Engineer: A glutamate lying beside a cluster of aromatic rings marks this site on a cyclophilin-like domain-containing protein from Eggerthellaceae. The binder is a 63-residue helical minibinder.

Target sequence: MLVTIDGQEIAVTLDDNETARAFAALLPLELDMLDVNGNEKFAALADPLPSHASAPGRIEAGDLMLYGDDGVVLFYESFSSSYSYTRLGRVDDPSALASVADAASVRVTFERA

Starting binder: MSEEDRSKVRQIIAILQKAKREAEKNPEKRAIYREIIEIYLAKLEEVMGGDPRFENIKKFFEN

The two are predicted to dock like this:
């Protein structure tokens, strides 16, 4: 999957699960993502996806997760978390996210590679 | 911020994002959705407790 933020193309590997396949079926997708916690970009989908949430214990920079059944979360920091997510995928090179940390909002395009 | 507070922030942001999209799709209902946005921005400010990120989020939804 190809993710574009401010003209920067970022490769993302989707997980092989029901939720990630349902997300891939929405592509091409464009979202205004907001920085709500200082470690993530977040946007709610128009419609819910199947969700199979579990607690990973640790979030890694580049993780792409579903929060609840409609919240797309792109993490740009690594940290310990007790919260539950359904995994969608991971950015292949998390250092590509360095420039997004300072923006309060970003327009993110998700498309098939 | 607590995990519960982060959950509330995400829930409020989801409501704000959906209201903004509905206002754009339905110009005749814009005033109603702008009122919803104002109410939930006030709730978001309360949960964020003076976090400077709130002003950036507010600007996004007020324009």
């Amino acid at each position: 999957m190809l993710v574009t933020i401010d003209g920067q193309e970022i490769a993302v590997t989707l997980d092989d699960n029901e939720t990630a396949r349902a997300f891939a079926a929405l592509l091409p997708l464009e979202l205004d993502m907001l920085d709500v916690n200082g470690n993530e970009k977040f946007a709610a989908l128009a419609d819910p996806l199947p969700s199979h949430a579990s607690a990973p214990g640790r979030i890694e920079a580049g993780d792409l997760m579903l929060y609840g059944d409609d919240g797309v979360v792109l993490f740009y920091e690594s940290f310990s978390s007790s919260y539950s997510y359904t995994r969608l995928g991971r950015v292949d090179d998390p250092s590509a996210l360095a420039s997004v940390a300072d923006a309060a909002s970003v327009r993110v395009t998700f498309e098939r590679a | 911020m607590s995990e519960e507070d982060r959950s509330k922030v995400r829930q409020i942001i989801a409501i704000l994002q959906k209201a903004k999209r509905e206002a754009e799709k339905n110009p005749e209902k814009r005033a109603i959705y702008r009122e919803i946005i104002e109410i939930y921005l006030a709730k978001l400010e309360e949960v964020m407790g003076g976090d400077p990120r709130f002003e950036n989020i507010k600007k996004f939804f007020e324009n």

Analyst: Every structure and binding effect here is inferred by computation, not observed. That glutamate is the target's Glu40, and the rings are its Phe42, Tyr67 and Tyr85. The binder lays its first and third helices across this largely strand-built face. Each candidate is compared with the working design, the best so far.

Engineer: With Arg10→Gln and Phe60→Trp, would the binder lose grip?

Analyst: Yes, its predicted grip loosens sharply, and no reliable pose emerges. Arg10, in the first helix, forms a salt bridge with the target's Glu40, lies against those rings and hydrogen bonds to Tyr85. Phe60, in the third helix, rests on the target's Asp32, Leu34 and Ser105. Lost charge or added bulk could be responsible.

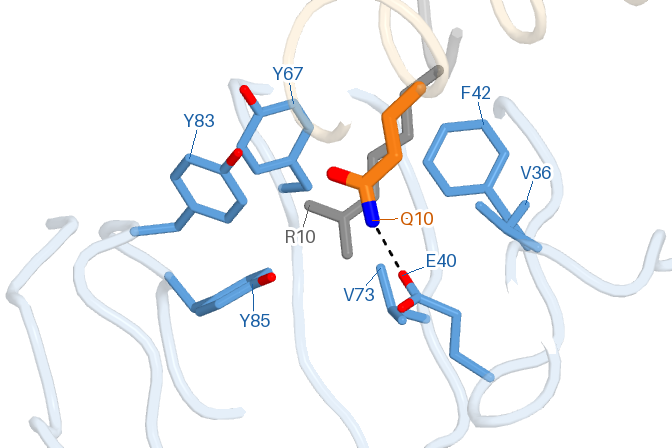
Arg10→Gln near the target's Glu40, Phe42, Tyr67 and Tyr85, with the old side chain gray, the new one orange and target residues blue. Here and below, any dashes link polar atoms that lie close in one sampled model; only those that persist from model to model count as bonds in the text.

Engineer: What's the effect of Ala14→Pro?

Analyst: Negative, with no convincing complex predicted. Ala14 only grazes the target's Phe42 and Ala44, but it sits midway along the first helix, which proline probably distorts.

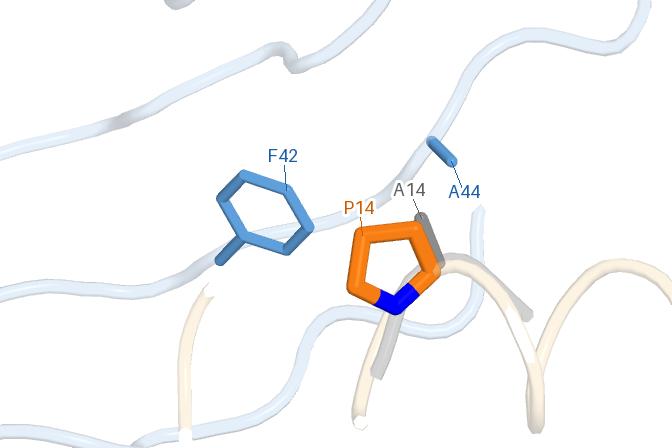
Ala14→Pro beside the target's Phe42 and Ala44.

Engineer: How would Arg6→Gln change the interaction?

Analyst: It is predicted to strengthen it greatly, and this becomes the working design. Early in the first helix, Arg6 lies against the target's Asn37, while Gln6 meets its Tyr83. A shorter, neutral side chain may fit better between these loops, though that exchange hardly explains so large a gain.

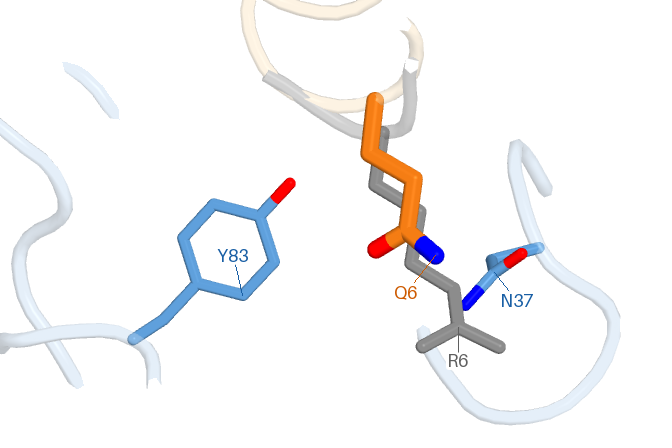
Arg6→Gln with the target's Asn37 and Tyr83.

Engineer: Can Ile13→Gly with Asn56→Phe be regarded as beneficial?

Analyst: No, the pair is computed to be highly detrimental, leaving the pose uncertain. Ile13 covers the target's hydrophobic Leu34, Val36 and Phe42, and Asn56, in the third helix, touches its Ala104. Glycine removes that cover and destabilizes helices, but the new phenylalanine may share the blame.

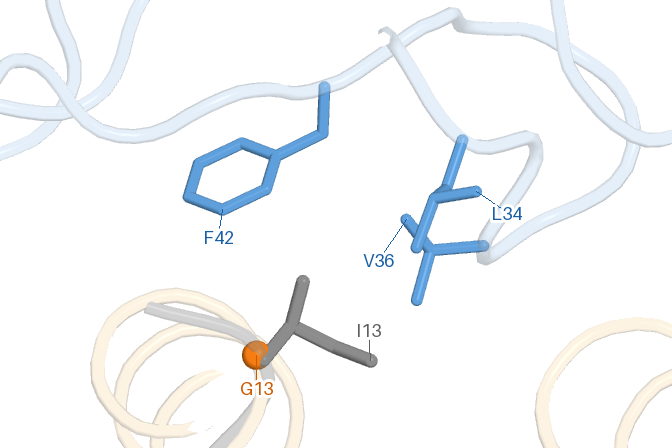
Ile13→Gly, laid onto the earlier pose, with the target's Leu34, Val36 and Phe42.

Engineer: Do Val9→Lys and Ala14→Glu disrupt association?

Analyst: No, predicted association is about the same, so neither is kept. Val9 only brushes the target's Val36, whereas Lys9 lies against it and hydrogen bonds to its backbone. Glu14 gains contact with the target's Ala44 but approaches the like-charged Asp70. Gains and costs may cancel.

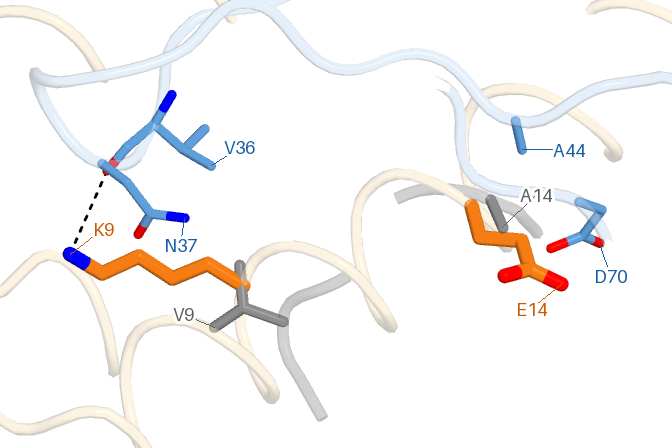
Val9→Lys and Ala14→Glu with the target's Val36, Asn37, Ala44 and Asp70.

Engineer: Does Val9→Ala reduce affinity?

Analyst: No, predicted affinity stays much as it is, and Val9 remains. Both side chains just skim the target's Val36, which suggests this position contributes little.

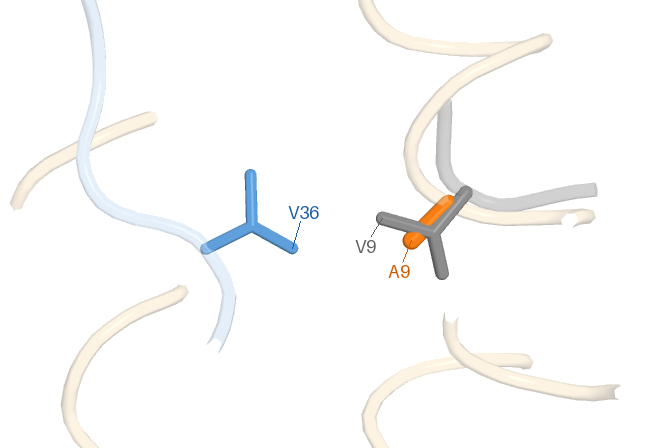
Val9→Ala beside the target's Val36.

Engineer: Would Asp51→Phe with Arg53→Lys loosen the grip?

Analyst: No, the modelled grip tightens, and both join the working design. In the third helix, Arg53 touches the target's Asn37. Lys53 instead forms a salt bridge with the target's Asp35, hydrogen bonds to the Ala101 backbone and lies along Asp102, Ala103 and Ala104, despite the positive Lys41 nearby. In the binder's preceding loop, Asp51 has no lasting contact, and Phe51 grazes the target's Asn37. The lysine's contacts are suggestive, but either replacement could contribute.

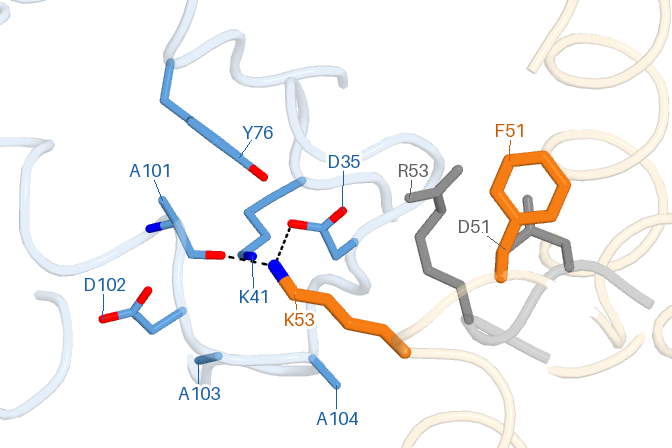
Arg53→Lys and Asp51→Phe with the target's Asp35, Lys41, Tyr76 and Ala101 through Ala104.

Engineer: What does Lys53→Glu do to binding?

Analyst: Negative, and strongly so in the prediction. The salt bridge and backbone hydrogen bond disappear, and Glu53 hardly reaches the target's Asp35, Asn37 and Gly38. An acid seems poorly suited to a spot offering a carboxylate and a backbone oxygen.

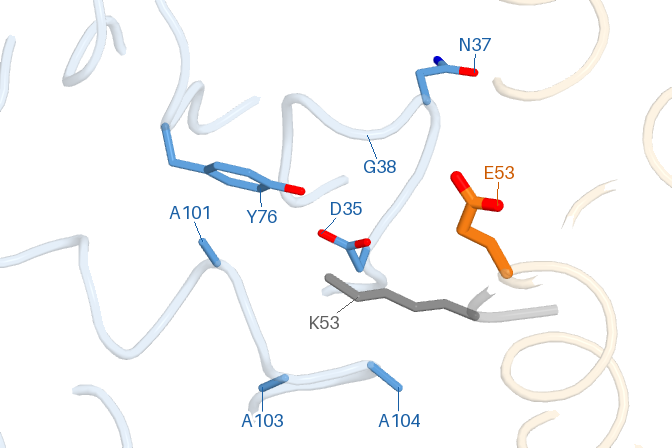
Lys53→Glu with target residues including Asp35, Asn37, Gly38 and Ala101.

Engineer: How would Ser7→Pro and Val9→Phe alter the interaction?

Analyst: They are expected to weaken it greatly. Pro7 still touches the target's Tyr83 but lacks serine's hydrogen bond to Tyr67, and it may strain the first helix. Phe9 lies on the target's Val36, as valine does in the working design. Their effects can't be separated.

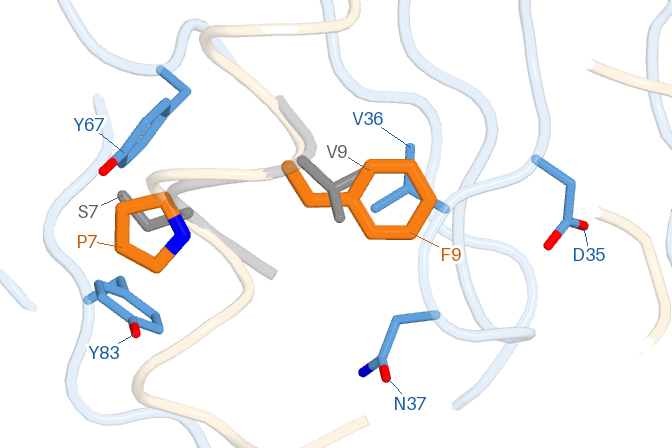
Ser7→Pro and Val9→Phe with the target's Val36, Tyr67 and Tyr83.

Engineer: Are Arg10→Glu and Lys53→His beneficial together?

Analyst: No, they are predicted to be severely detrimental, with no dependable placement on the target. Glutamate reverses the charge facing the target's Glu40, while histidine, shorter than lysine and mostly neutral, is a poor partner for its Asp35. Either might account for the drop.

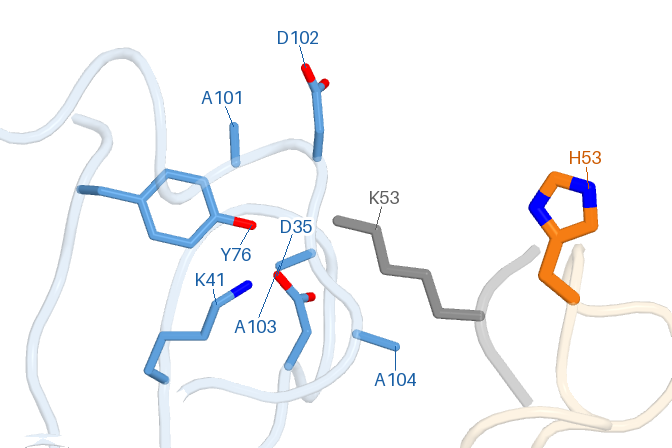
Lys53→His, laid onto the earlier pose, with the target's Asp35, Lys41 and Ala101 through Ala104.

Engineer: Does Lys53→Asp disrupt association?

Analyst: Yes, modelled association is badly disrupted. Asp53 loses the lysine's contacts and puts a negative charge near the target's Asp35. Both acids fare poorly here, which points to a need for positive charge, reach or both.

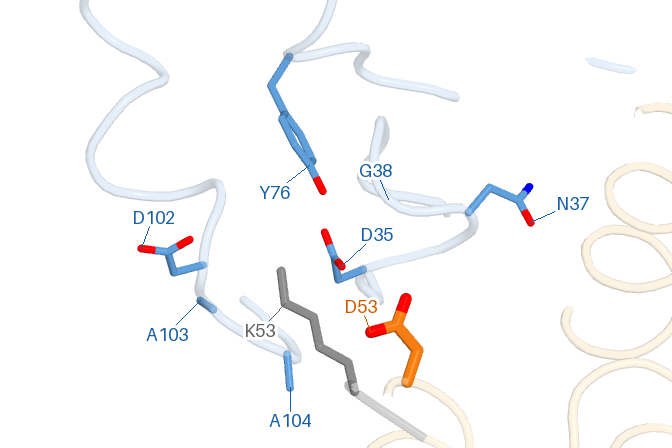
Lys53→Asp with target residues including Asp35 and Asp102 through Ala104.

Engineer: Does the binder's Ala42→Pro lower affinity?

Analyst: No, it raises predicted affinity and is carried forward. This position is in the second helix, and neither side chain makes steady contact with the target. The binder's Gln17 regains a hydrogen bond to the target's Phe42 backbone, perhaps through a shift in the helices. That bond also appears in poorer candidates, so the contacts don't explain the gain.

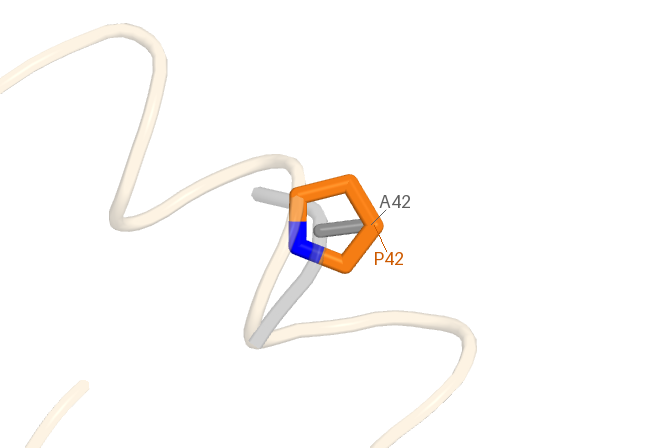
The binder's Ala42→Pro, with no target residue close enough to show.

Engineer: With Glu4→Trp, would the binder lose grip?

Analyst: Yes, its computed grip loosens a great deal. Glu4, near the start of the first helix, just brushes the target's Tyr83, and Trp4 finds no steady partner. The binder's Met1 leaves the target's Asn37, and its Glu3 loses a hydrogen bond to the target's Ser81. The bulky ring may unsettle this end of the helix.

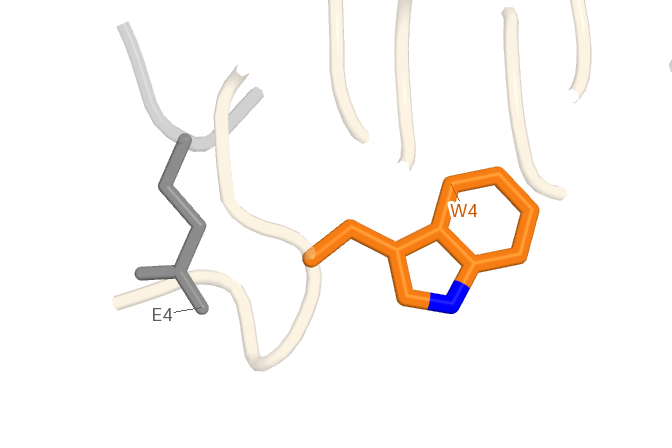
Glu4→Trp, with the old binder laid onto the new pose and no target residue close enough to show.

Engineer: What's the effect of Glu4→Leu with Lys53→Arg?

Analyst: Strongly negative, as modelled. Leu4 makes a backbone hydrogen bond to the target's Tyr83, but the binder's Met1 and Glu3 lose the same contacts as with tryptophan. Arg53 keeps the salt bridge to the target's Asp35 and the contact with Ala104, yet misses Ala101 through Ala103. Losing Glu4 may be costly in itself, so arginine can't take the blame alone.

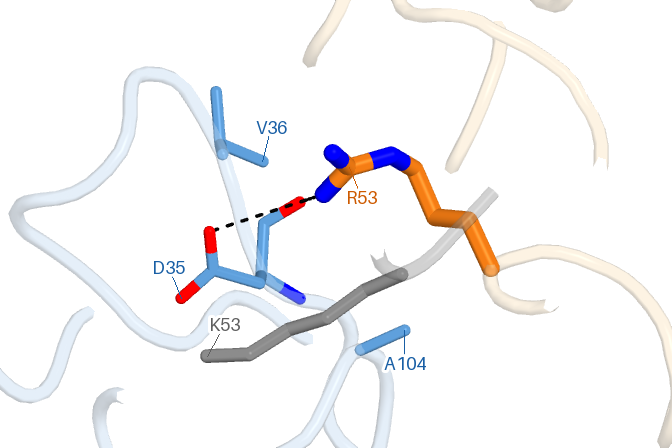
Lys53→Arg with the target's Asp35, Val36 and Ala104, the old binder laid onto the new pose.

Engineer: How would Arg10→Gln alone change the interaction?

Analyst: It is predicted to weaken it drastically, leaving no trustworthy pose even with Phe60 intact. Glutamine can hydrogen bond, but it cannot form the salt bridge with the target's Glu40. It also lacks arginine's long, flat-tipped side chain, which likely suits the target's Phe42, Tyr67 and Tyr85.

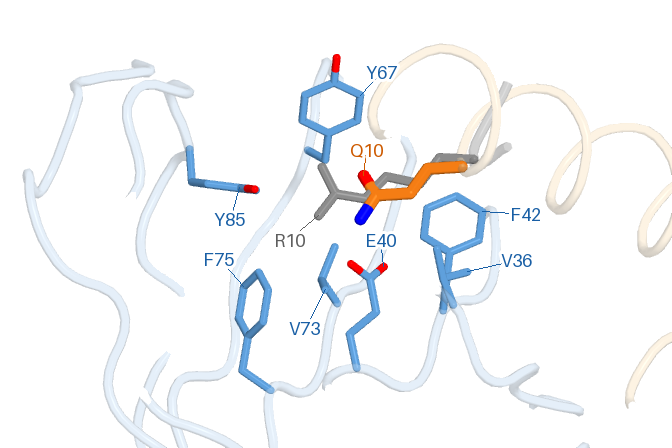
Arg10→Gln, laid onto the earlier pose, among the target's Glu40, Phe42, Tyr67 and Tyr85.

Engineer: Is Arg10→Glu beneficial on its own?

Analyst: No, it is computed to be very detrimental, and again no pose is convincing. Repulsion from the target's Glu40 is plausible, but neutral glutamine also fares badly, so losing arginine's contacts may be enough.

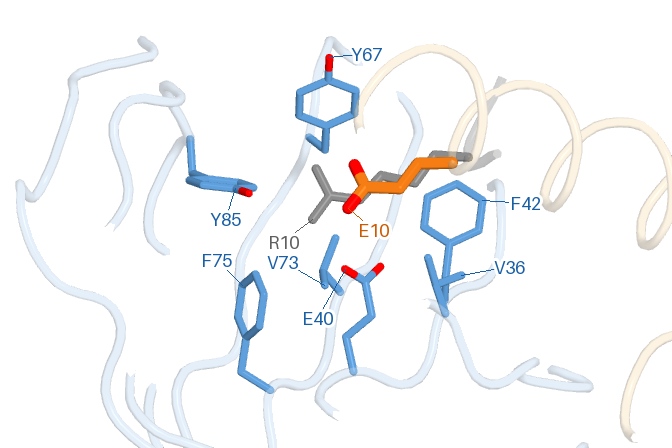
Arg10→Glu, laid onto the earlier pose, with the target's Glu40 and surrounding aromatic residues.

Engineer: Do Gln17→Tyr and Arg21→Gln disrupt association?

Analyst: Yes, heavily, according to the prediction. Late in the first helix, Gln17 hydrogen bonds to the target's backbone at Asp32, Phe42 and Ala44, and Arg21 does so at Ala44. Tyr17 lies against the target's Asp32, Ala43 and Ala44 but keeps only the Asp32 bond, while Gln21 scarcely reaches Ala44 and Ala46. Extra packing apparently doesn't repay the lost bonds, though neither replacement is isolated.

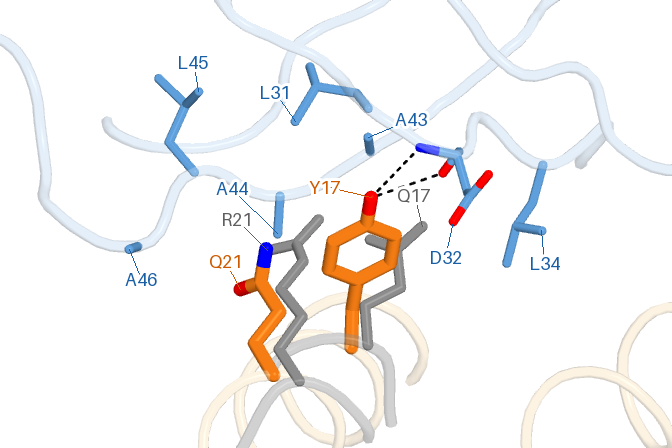
Gln17→Tyr and Arg21→Gln with the target's Asp32 and Ala43 through Ala46.

Engineer: Does Lys18→Met reduce affinity?

Analyst: Yes, predicted affinity falls steeply, and the binder has no clear placement. Lys18, in the first helix, forms a salt bridge with the target's Asp70. Methionine is similar in length but uncharged, so the charge probably matters.

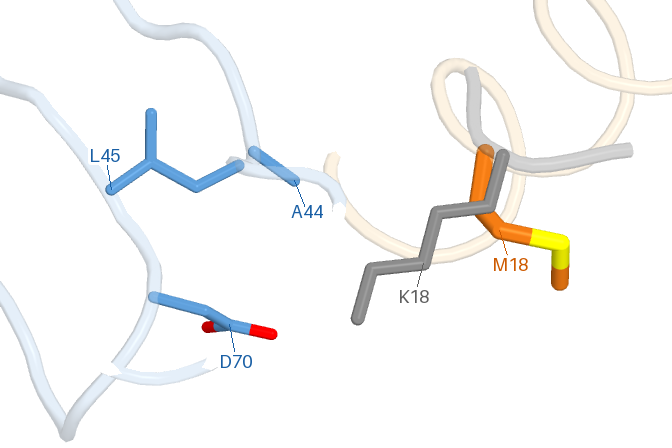
Lys18→Met with the target's Ala44, Leu45 and Asp70.

Engineer: Would Gln6→Pro with Phe60→Val loosen the grip?

Analyst: Yes, the expected grip is much looser. In the working design, Gln6 now lies against the target's Val36 and Asn37 and hydrogen bonds to Asn39 and Glu40. Pro6 trades all that for contact with the target's Tyr83. The smaller Val60 still touches the target's Leu34 but loses Asp32. Both losses may contribute.

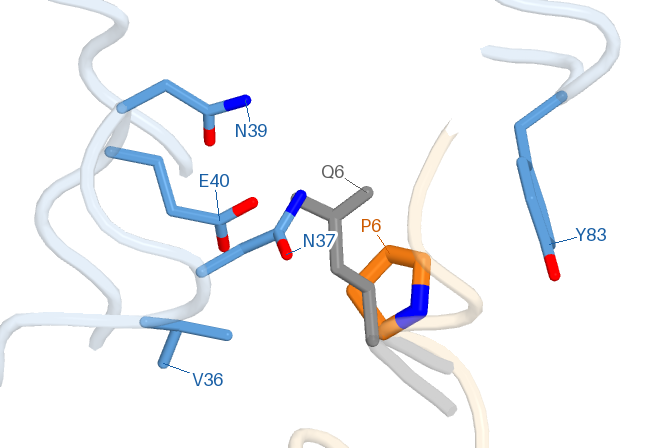
Gln6→Pro with the target's Val36, Asn37, Asn39, Glu40 and Tyr83.

Engineer: Which design comes out best overall?

Analyst: The one carrying Arg6→Gln, Ala42→Pro, Asp51→Phe and Arg53→Lys. It is predicted to bind far better than the start, with a confidently modelled interface.

Final binder: MSEEDQSKVRQIIAILQKAKREAEKNPEKRAIYREIIEIYLPKLEEVMGGFPKFENIKKFFEN

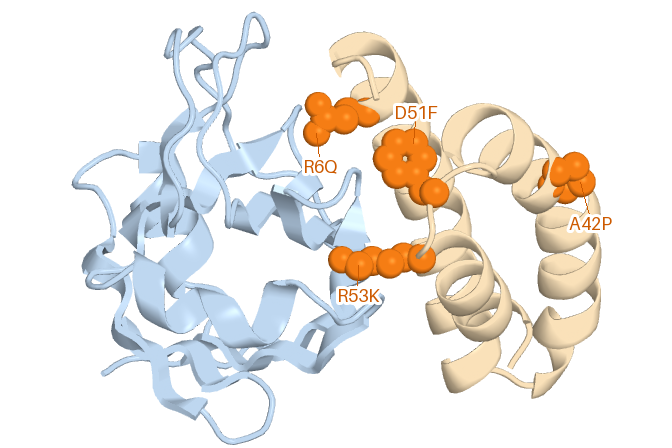
The final complex, with the target pale blue, the binder pale orange and side chains that differ from the start as orange spheres.

Engineer: What does this target want from a binder?

Analyst: The predictions favor positive side chains facing its acids: the binder's Arg10 at the target's Glu40 and aromatic cluster, Lys18 at Asp70, and Lys53 at Asp35. They also prefer glutamine to arginine at binder position 6.

With evidence only from paired replacements, they favor hydrogen bonding from the binder's Ser7 to the target's Tyr67, and from Gln17 and Arg21 to the target's backbone. The same caution applies to hydrophobic cover of the target's Leu34 and Phe42 by the binder's Ile13, joined at Leu34 by Phe60. Binder position 9 appears to tolerate alanine, and Pro42 helps for unclear reasons.

The predictions argue against removing the charge at binder positions 10 or 18, placing an acid at 53, swapping Glu4 for a bulky hydrophobic residue, or putting proline in the first helix.